# Tuning a minibinder against a phage gp6-like connector protein

The target is the phage gp6-like head-tail connector protein from Vallitalea.

Target sequence: MIVALEEVKKHLRIETNEDDEIIKLMIGGADSFVRSAVDSEVNENDERAKMVCLFLITDMYENRGLVTEKSNSKIRDIAKMMLLQL

Starting binder: SKEKEERLDVIFEVLWNIPRILSILDSGVDEDSEEFKEAAKIVEEIMTKLEEKMPGFPSLEEIMEELGIKEITKKSLKEILKKIVEFIQNQ

Predicted starting complex, target first:
Amino acid sequence: MIVALEEVKKHLRIETNEDDEIIKLMIGGADSFVRSAVDSEVNENDERAKMVCLFLITDMYENRGLVTEKSNSKIRDIAKMMLLQL
Amino acid sequence: SKEKEERLDVIFEVLWNIPRILSILDSGVDEDSEEFKEAAKIVEEIMTKLEEKMPGFPSLEEIMEELGIKEITKKSLKEILKKIVEFIQNQ
Repeated sequence: MIVALEEVKKHLRIETNEDDEIIKLMIGGADSFVRSAVDSEVNENDERAKMVCLFLITDMYENRGLVTEKSNSKIRDIAKMMLLQL
Repeated sequence: SKEKEERLDVIFEVLWNIPRILSILDSGVDEDSEEFKEAAKIVEEIMTKLEEKMPGFPSLEEIMEELGIKEITKKSLKEILKKIVEFIQNQ
């Protein structure tokens, strides 16, 4: 995994365990997105790859209570552009 | 490639919907509610796209059979979501 549960919780300043299950699912999804987007093997210690995962997870976690019928193509495209900087 | 872009779009859609679905499932709504029915519908729509865009991806029915699930409940839908992410990670 590019990011661990405790890294995400530290980044989001989460001090409880109530959302651990949702965060783990978001970590798995973000990890898969980054690994699928990069043609080469991803270095799990690459700070840029970590930043992309944290960017995705932060947006989804902070917006988890918002009901919207549209996927957020802007966030996807920003994440893809960040991965091109690698 | 065009195939790679389509896979990325589907993976992102799964990722974007996870917090919405889990928010509904963690609420106090019952399984007769419109909110729960919407959560189940979103999972079915995601599965349709995964089957179309990711060759060899299991169907919803195959996932349910593997997990021993006969009915869609708040608990079983969450387990289905976990399995979906697991399959994506193993691609």

All complexes here are computer models, and the binding outcomes drawn from them are predictions rather than measurements.

## Trial 1: leucine 22 to proline

The predicted outcome of mutating leucine 22 to proline is no real change in binding. Either side chain rests against target Ile22. Small gains at target Met26 and Arg64 may offset the lost salt bridge between binder Lys78 and target Glu21. The starting binder remains the working design.

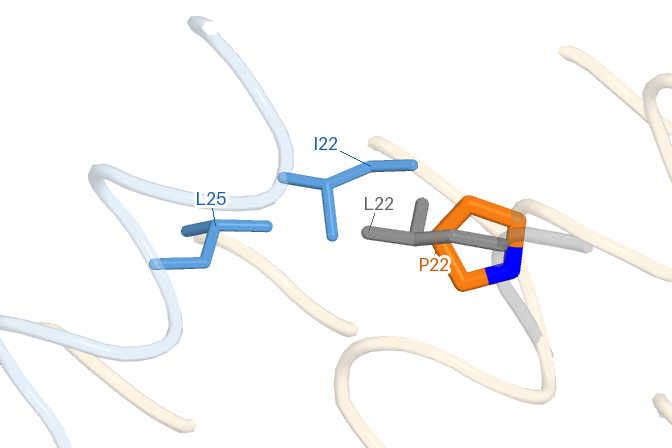
Leucine 22 to proline beside target Ile22 and Leu25, with the old side chain gray, the new one orange and target residues blue. Throughout, dashed lines are the polar contacts of just the one model drawn; the text follows the consensus of the predictions, so the two can differ.

## Trial 2: aspartate 9 to asparagine

Applied to the working design, aspartate 9 to asparagine is binding-neutral in the model and is not kept. Salt bridges to target Arg76 and Lys80 become hydrogen bonds, suggesting that a neutral polar group can stand in for the charge.

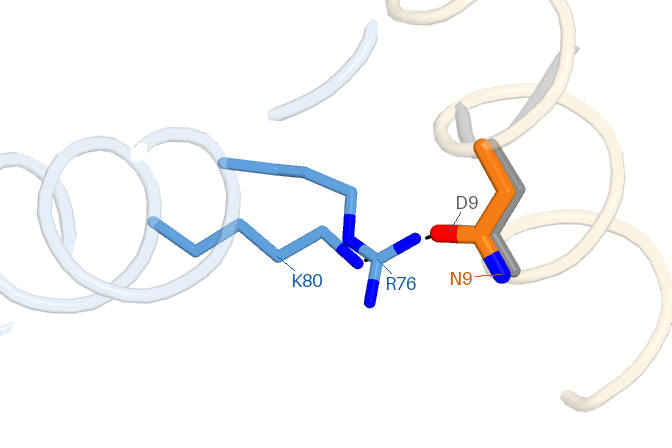
Aspartate 9 to asparagine, with target Arg76 and Lys80.

## Trial 3: leucine 8 to alanine, isoleucine 11 to lysine, lysine 78 to phenylalanine

Modelled with the target, this triple variant is seemingly a stronger binder, and it becomes the working design. Binder Ala8 still meets target Phe33, Ser36 and Ala37, though it no longer reaches Lys80. Where binder Ile11 leans on target Phe33, Lys11 hydrogen-bonds to target Ser32 and Ser36. Binder Phe78 trades the salt bridge to target Glu21 for packing against Glu21 and Ile22. A long hydrogen-bond donor plausibly suits the serine hydroxyls, but this trial cannot divide the credit.

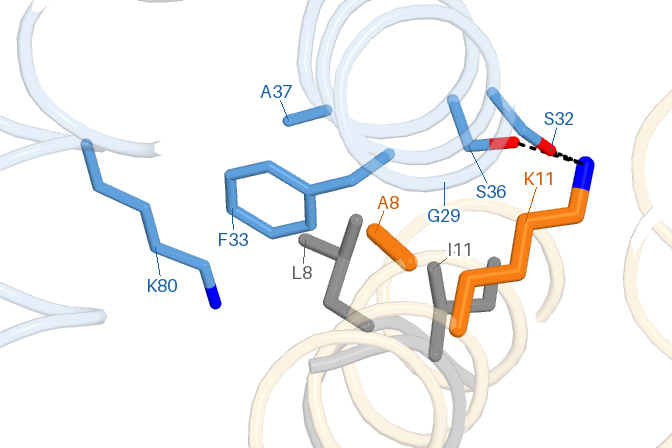
Leucine 8 to alanine and isoleucine 11 to lysine, near target Ser32, Phe33, Ser36 and Ala37.

## Trial 4: lysine 11 to glutamine, glutamate 13 to leucine, leucine 15 to asparagine

This variant behaves in the model as a severely compromised binder and is dropped. It cannot be placed reliably, so its contacts are unknown. In the working design, Glu13 has no stable partner, while Leu15 sits against target Gly29, Ala30 and Met60. A polar amide on that nonpolar patch is a reasonable suspect, though it is not tested alone.

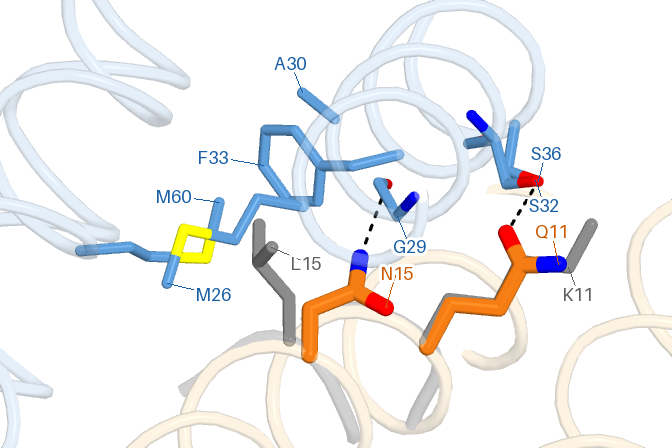
Leucine 15 to asparagine and lysine 11 to glutamine, with target Gly29, Ala30, Ser32, Ser36 and Met60.

## Trial 5: phenylalanine 78 to isoleucine, valine 85 to glutamine

The outcome of this pair is a large predicted loss of binding, so neither is kept. Both sit on binder helix 4, where Phe78 covers target Glu21 and Ile22, and Val85 covers target Leu25 and Gly28. No trustworthy pose emerges, but glutamine may be too long and polar for valine's place.

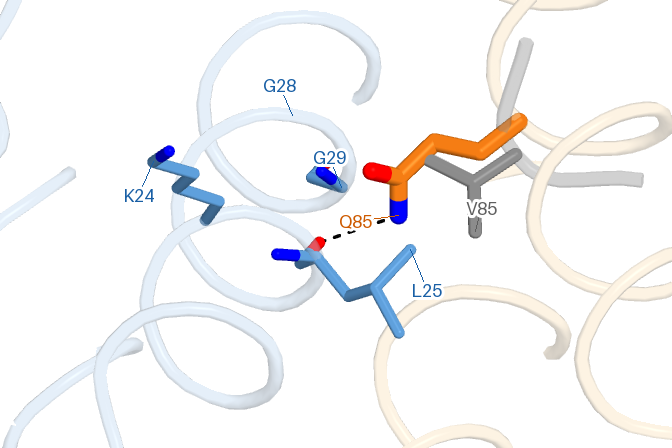
Valine 85 to glutamine, with target Leu25 and Gly28.

## Trial 6: lysine 11 to glutamine

On its own, lysine 11 to glutamine is predicted to disfavor binding, so lysine stays. Glutamine keeps the hydrogen bond to target Ser36 but loses the one to Ser32, and binder Ile88 also loses its hold on that serine. Lysine therefore seems to help organize this patch. The drop is smaller than in trial 4, implying that the other mutations there add damage.

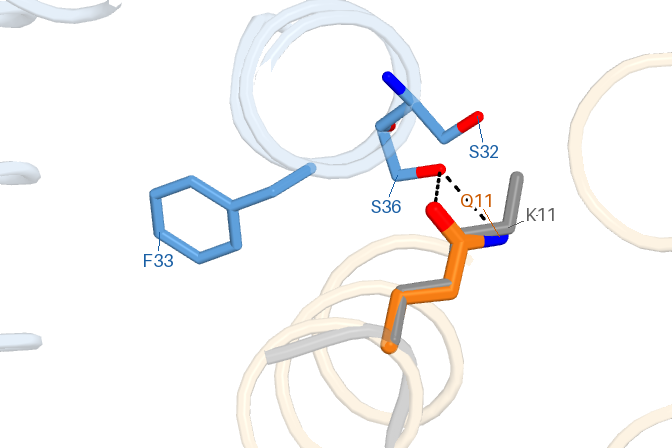
Lysine 11 to glutamine beside target Ser32, Phe33 and Ser36.

## Trial 7: glutamine 89 to asparagine

The asparagine 89 variant, modelled in complex, is seemingly a far weaker binder and is discarded. Binder Gln89 lies against target Gly28. Asparagine offers the same amide on a shorter arm, so reach may matter, but with no dependable pose the contacts cannot explain so large a loss.

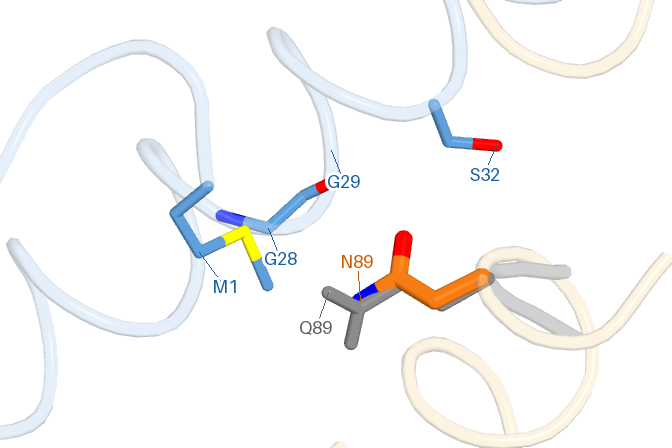
Glutamine 89 to asparagine, with target Met1, Gly28, Gly29 and Ser32.

## Trial 8: lysine 11 to arginine, arginine 20 to asparagine, glutamine 89 to methionine

This combination is computed to be a badly compromised binder, and the working design stands. Its placement on the target is uncertain. Binder Arg20 has no regular contact to lose, so suspicion falls on replacing Lys11, at the target serines, or Gln89, at target Gly28. Both are sensitive when mutated alone.

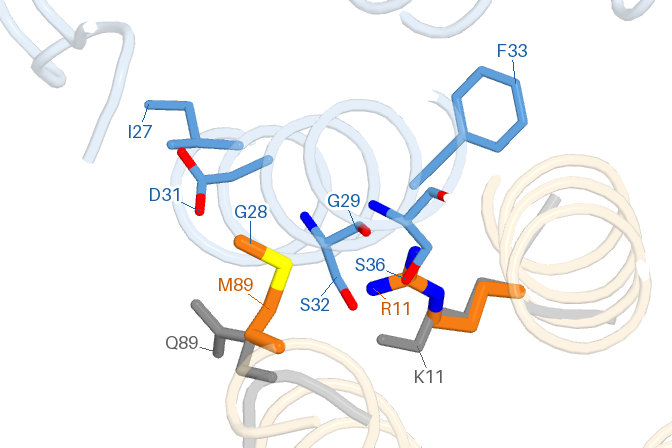
Lysine 11 to arginine and glutamine 89 to methionine, overlaid on the earlier design's pose near target Gly28, Ser32 and Ser36.

## Trial 9: leucine 15 to methionine, isoleucine 88 to methionine

The outcome of these mutations is a predicted gain in binding, and both are carried forward. Binder Met15 keeps leucine's contacts with target Gly29, Ala30 and Met60 and also reaches Leu56, perhaps because an unbranched chain threads further in. Binder Met88 retains the backbone hydrogen bond to target Ser32 but not the packing, and binder Leu22 picks up target Leu25. Either mutation could be responsible.

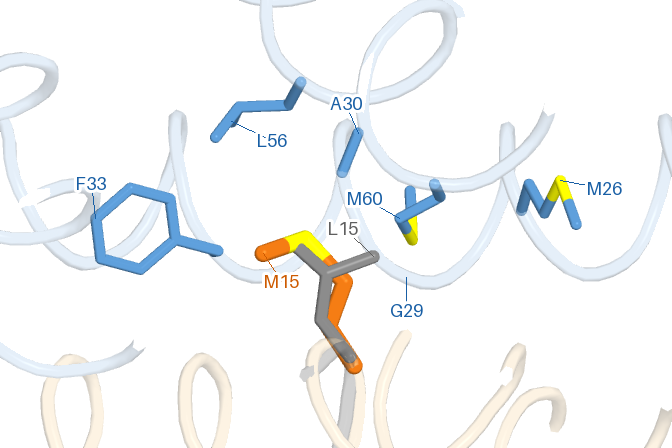
Leucine 15 to methionine among target Gly29, Ala30, Leu56 and Met60.

## Trial 10: aspartate 9 to valine, valine 85 to phenylalanine

Applied to the working design, this pair strongly disfavors predicted binding and is rejected. The model finds no convincing arrangement. Valine cannot keep binder Asp9's salt bridge to target Lys80, and a ring at binder position 85 may crowd target Leu25 and Gly28, so both could contribute.

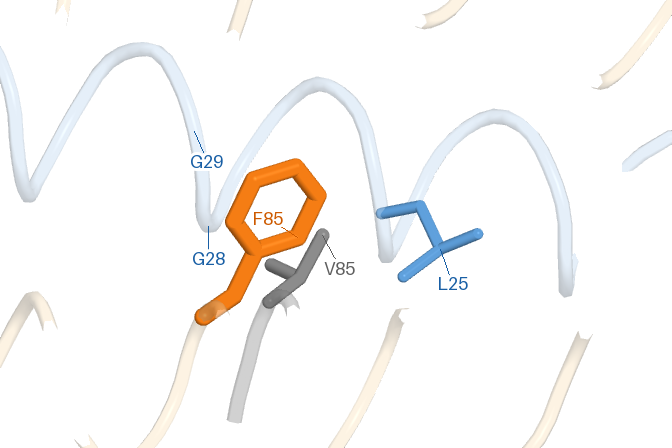
Valine 85 to phenylalanine, with target Leu25, Gly28 and Gly29.

## Trial 11: phenylalanine 12 to tyrosine, methionine 15 to phenylalanine, valine 85 to isoleucine

In the modelled complex, this variant looks like a weaker binder, and it is set aside. Binder Tyr12 gains hydrogen bonds to target Asn72, but both it and binder Trp16 lose target Ile75. Binder Phe15 adds target Met26, and Ile85 keeps valine's partners. The hydrophobic packing on Ile75 may be worth more than the additions.

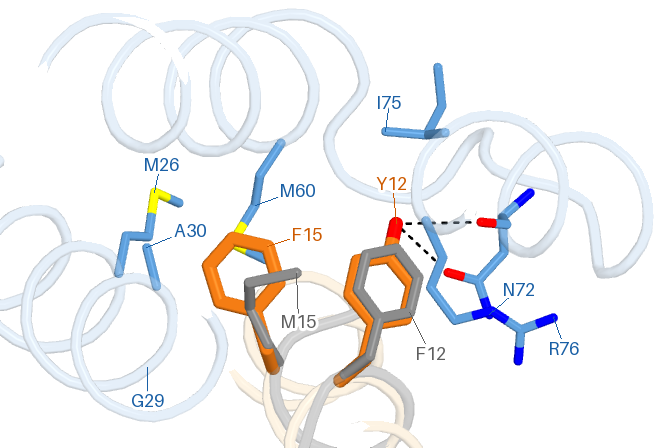
Methionine 15 to phenylalanine and phenylalanine 12 to tyrosine, near target Met26, Met60, Asn72 and Ile75.

## Trial 12: arginine 7 to lysine, tryptophan 16 to methionine

This variant behaves as an improved binder in the prediction and becomes the working design. Binder Trp16 contacts target Val67, Thr68, Ser71, Asn72 and Ile75, whereas Met16 meets only Asn72. Binder position 7, previously without a steady partner, now grazes target Ser36, and binder Met15 gains target Phe33. Removing the bulky ring might let helix 1 settle better, but the contacts do not clearly explain the gain.

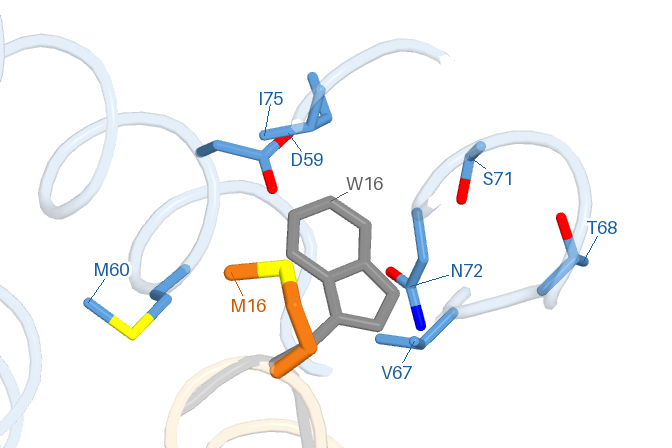
Tryptophan 16 to methionine, with target Val67, Thr68, Ser71, Asn72 and Ile75.

## Trial 13: leucine 22 to threonine

The computed outcome of leucine 22 to threonine is a gain in binding, and the mutation is kept. Threonine holds target Ile22 but releases Leu25. Binder Ile18 gains target Met26, and binder Lys4 switches a hydrogen bond from the backbone of target Asp39 to that of Arg35. The smaller residue may let the helix reseat, even though binder Asp26 ends up near the like-charged target Asp19. Size is probably not everything, since proline is neutral in trial 1.

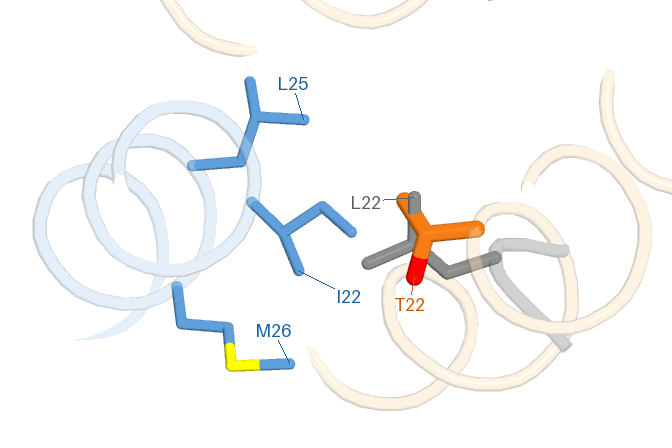
Leucine 22 to threonine beside target Ile22, Leu25 and Met26.

## Trial 14: glutamate 44 to methionine, lysine 82 to glutamine

Together these mutations are predicted to be binding-neutral, and neither is adopted. Binder position 44, on helix 2, has no lasting target contact either way. Binder Gln82 stays on target Leu25 and replaces the salt bridge to Glu21 with a hydrogen bond.

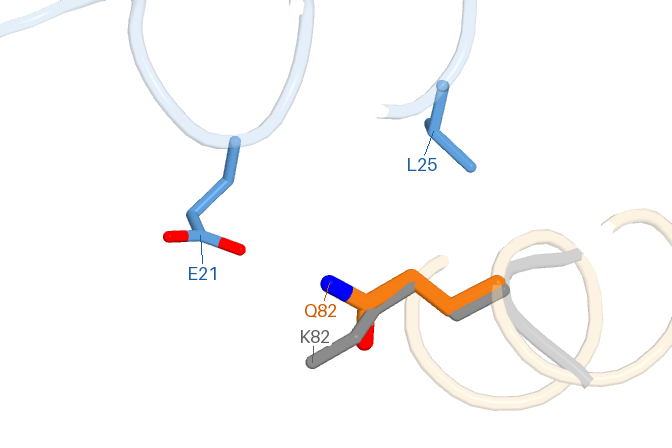
Lysine 82 to glutamine, with target Glu21 and Leu25.

## Trial 15: glutamate 13 to aspartate, proline 19 to glycine

Modelled against the target, this variant is seemingly a weaker binder and is not kept. Binder Asp13 gains a salt bridge to target Arg76. However, Gly19 only brushes target Met60 and Arg64, where proline's ring packs, and binder Ile18 loses target Met26. Glycine's missing side chain and extra flexibility are the likelier cause.

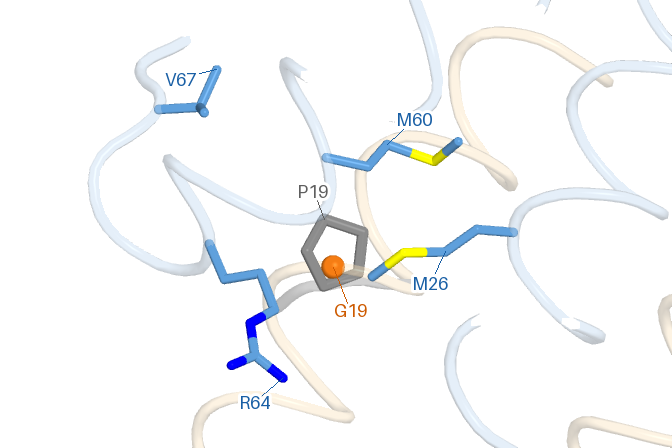
Proline 19 to glycine near target Met26, Met60, Arg64 and Val67.

## Trial 16: methionine 16 to glutamate, valine 85 to histidine, glutamine 89 to histidine

This variant behaves as a compromised binder in the model and is dropped. New hydrogen bonds join binder Glu16 to target Asn72 and binder His89 to target Asp31. Yet neither histidine covers target Gly28, and binder Lys11 and Met15 both come off target Phe33. The polar gains apparently do not repay the lost packing.

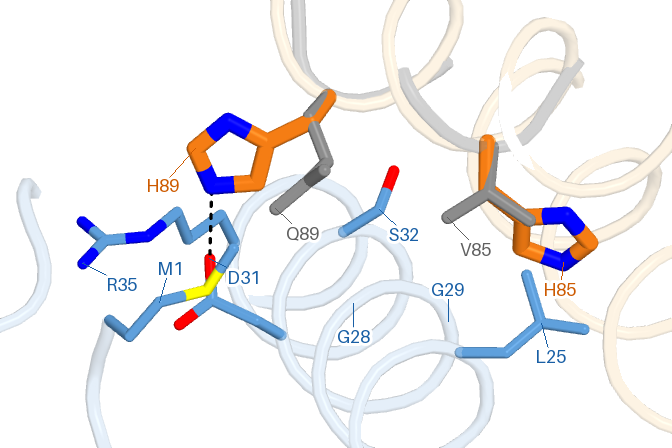
Glutamine 89 to histidine and valine 85 to histidine, with target Met1, Leu25, Gly28 and Asp31.

## Trial 17: lysine 53 to glycine, lysine 82 to glutamine

The predicted outcome of this pair is essentially unchanged binding, so the working design stays. Binder position 53 makes no consistent contact before or after. Binder Gln82 keeps target Leu25, this time with no bond to Glu21, suggesting that the salt bridge is dispensable.

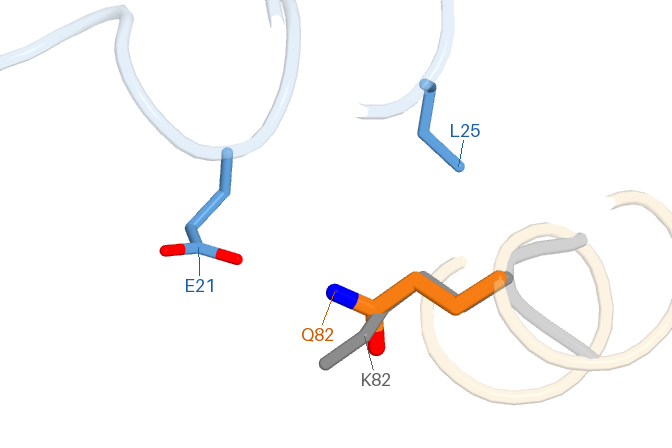
Lysine 82 to glutamine beside target Glu21 and Leu25.

## Trial 18: glutamate 13 to aspartate, arginine 20 to tyrosine

Applied to the working design, these mutations are computed to be binding-neutral and are left out. Binder Asp13 again pairs with target Arg76. Binder Tyr20 lies on target Gly65 and Leu66, whereas arginine only skims Val67. These and other gains may be offset by binder Met15 losing target Phe33 and binder Ile18 losing target Met26. Since Asp13 is tolerated here, glycine looks more clearly like the problem in trial 15.

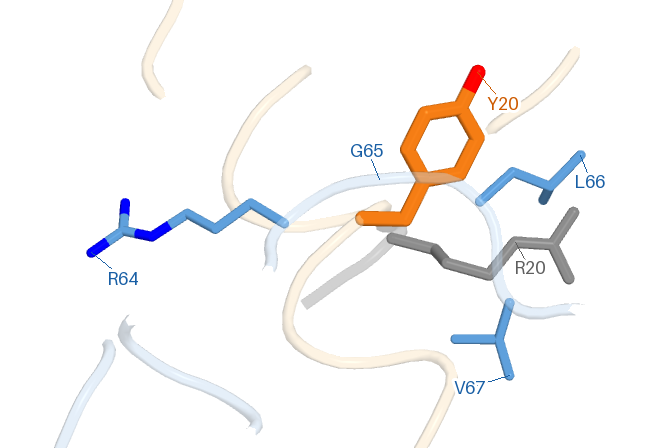
Arginine 20 to tyrosine, with target Arg64, Gly65, Leu66 and Val67.

## The resulting design

The best design overall comes from trial 13 and is predicted to bind far better than the start, with a confidently modelled interface. Its new residues are Lys7, Ala8, Lys11, Met15, Met16, Thr22, Phe78 and Met88.

Final sequence: SKEKEEKADVKFEVMMNIPRITSILDSGVDEDSEEFKEAAKIVEEIMTKLEEKMPGFPSLEEIMEELGIKEITKKSLFEILKKIVEFMQNQ

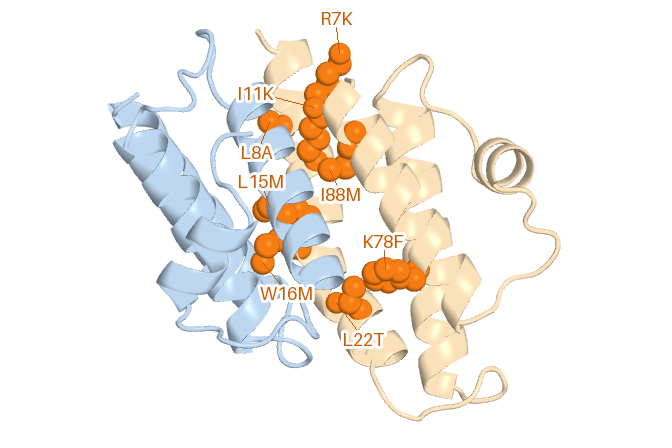
The whole final complex, with the target pale blue, the binder pale orange and side chains that differ from the start as orange spheres.

## What this target wants from a binder

On binder helix 1, the predictions favor a nonpolar center: Phe12 against target Phe33 and Ile75, and a flexible hydrophobic Met15 spanning target Gly29, Ala30, Phe33, Leu56 and Met60. Binder Ile18 and Pro19 extend the packing across target Leu25, Met26, Met60 and Arg64. Beside this center, a long hydrogen-bond donor at binder position 11 suits target Ser32 and Ser36, with lysine preferred to glutamine. Threonine is favored over leucine at binder position 22. The smaller Ala8 and Met16 also fit, though each arrives with other mutations.

On binder helix 4, the predictions favor keeping compact Val85 and full-length Gln89 over target Gly28, with binder Phe78, Leu81 and Lys82 around target Leu25 and the backbone of binder residue 88 bonded to target Ser32.

The models argue against shortening binder Gln89 and, less directly, against glycine at 19, a polar residue at 15, or bulky or polar residues at 85. Salt bridges from binder positions 9, 13 and 82 seem to matter little, and new polar contacts are not expected to help when they cost packing on target Phe33 or Gly28.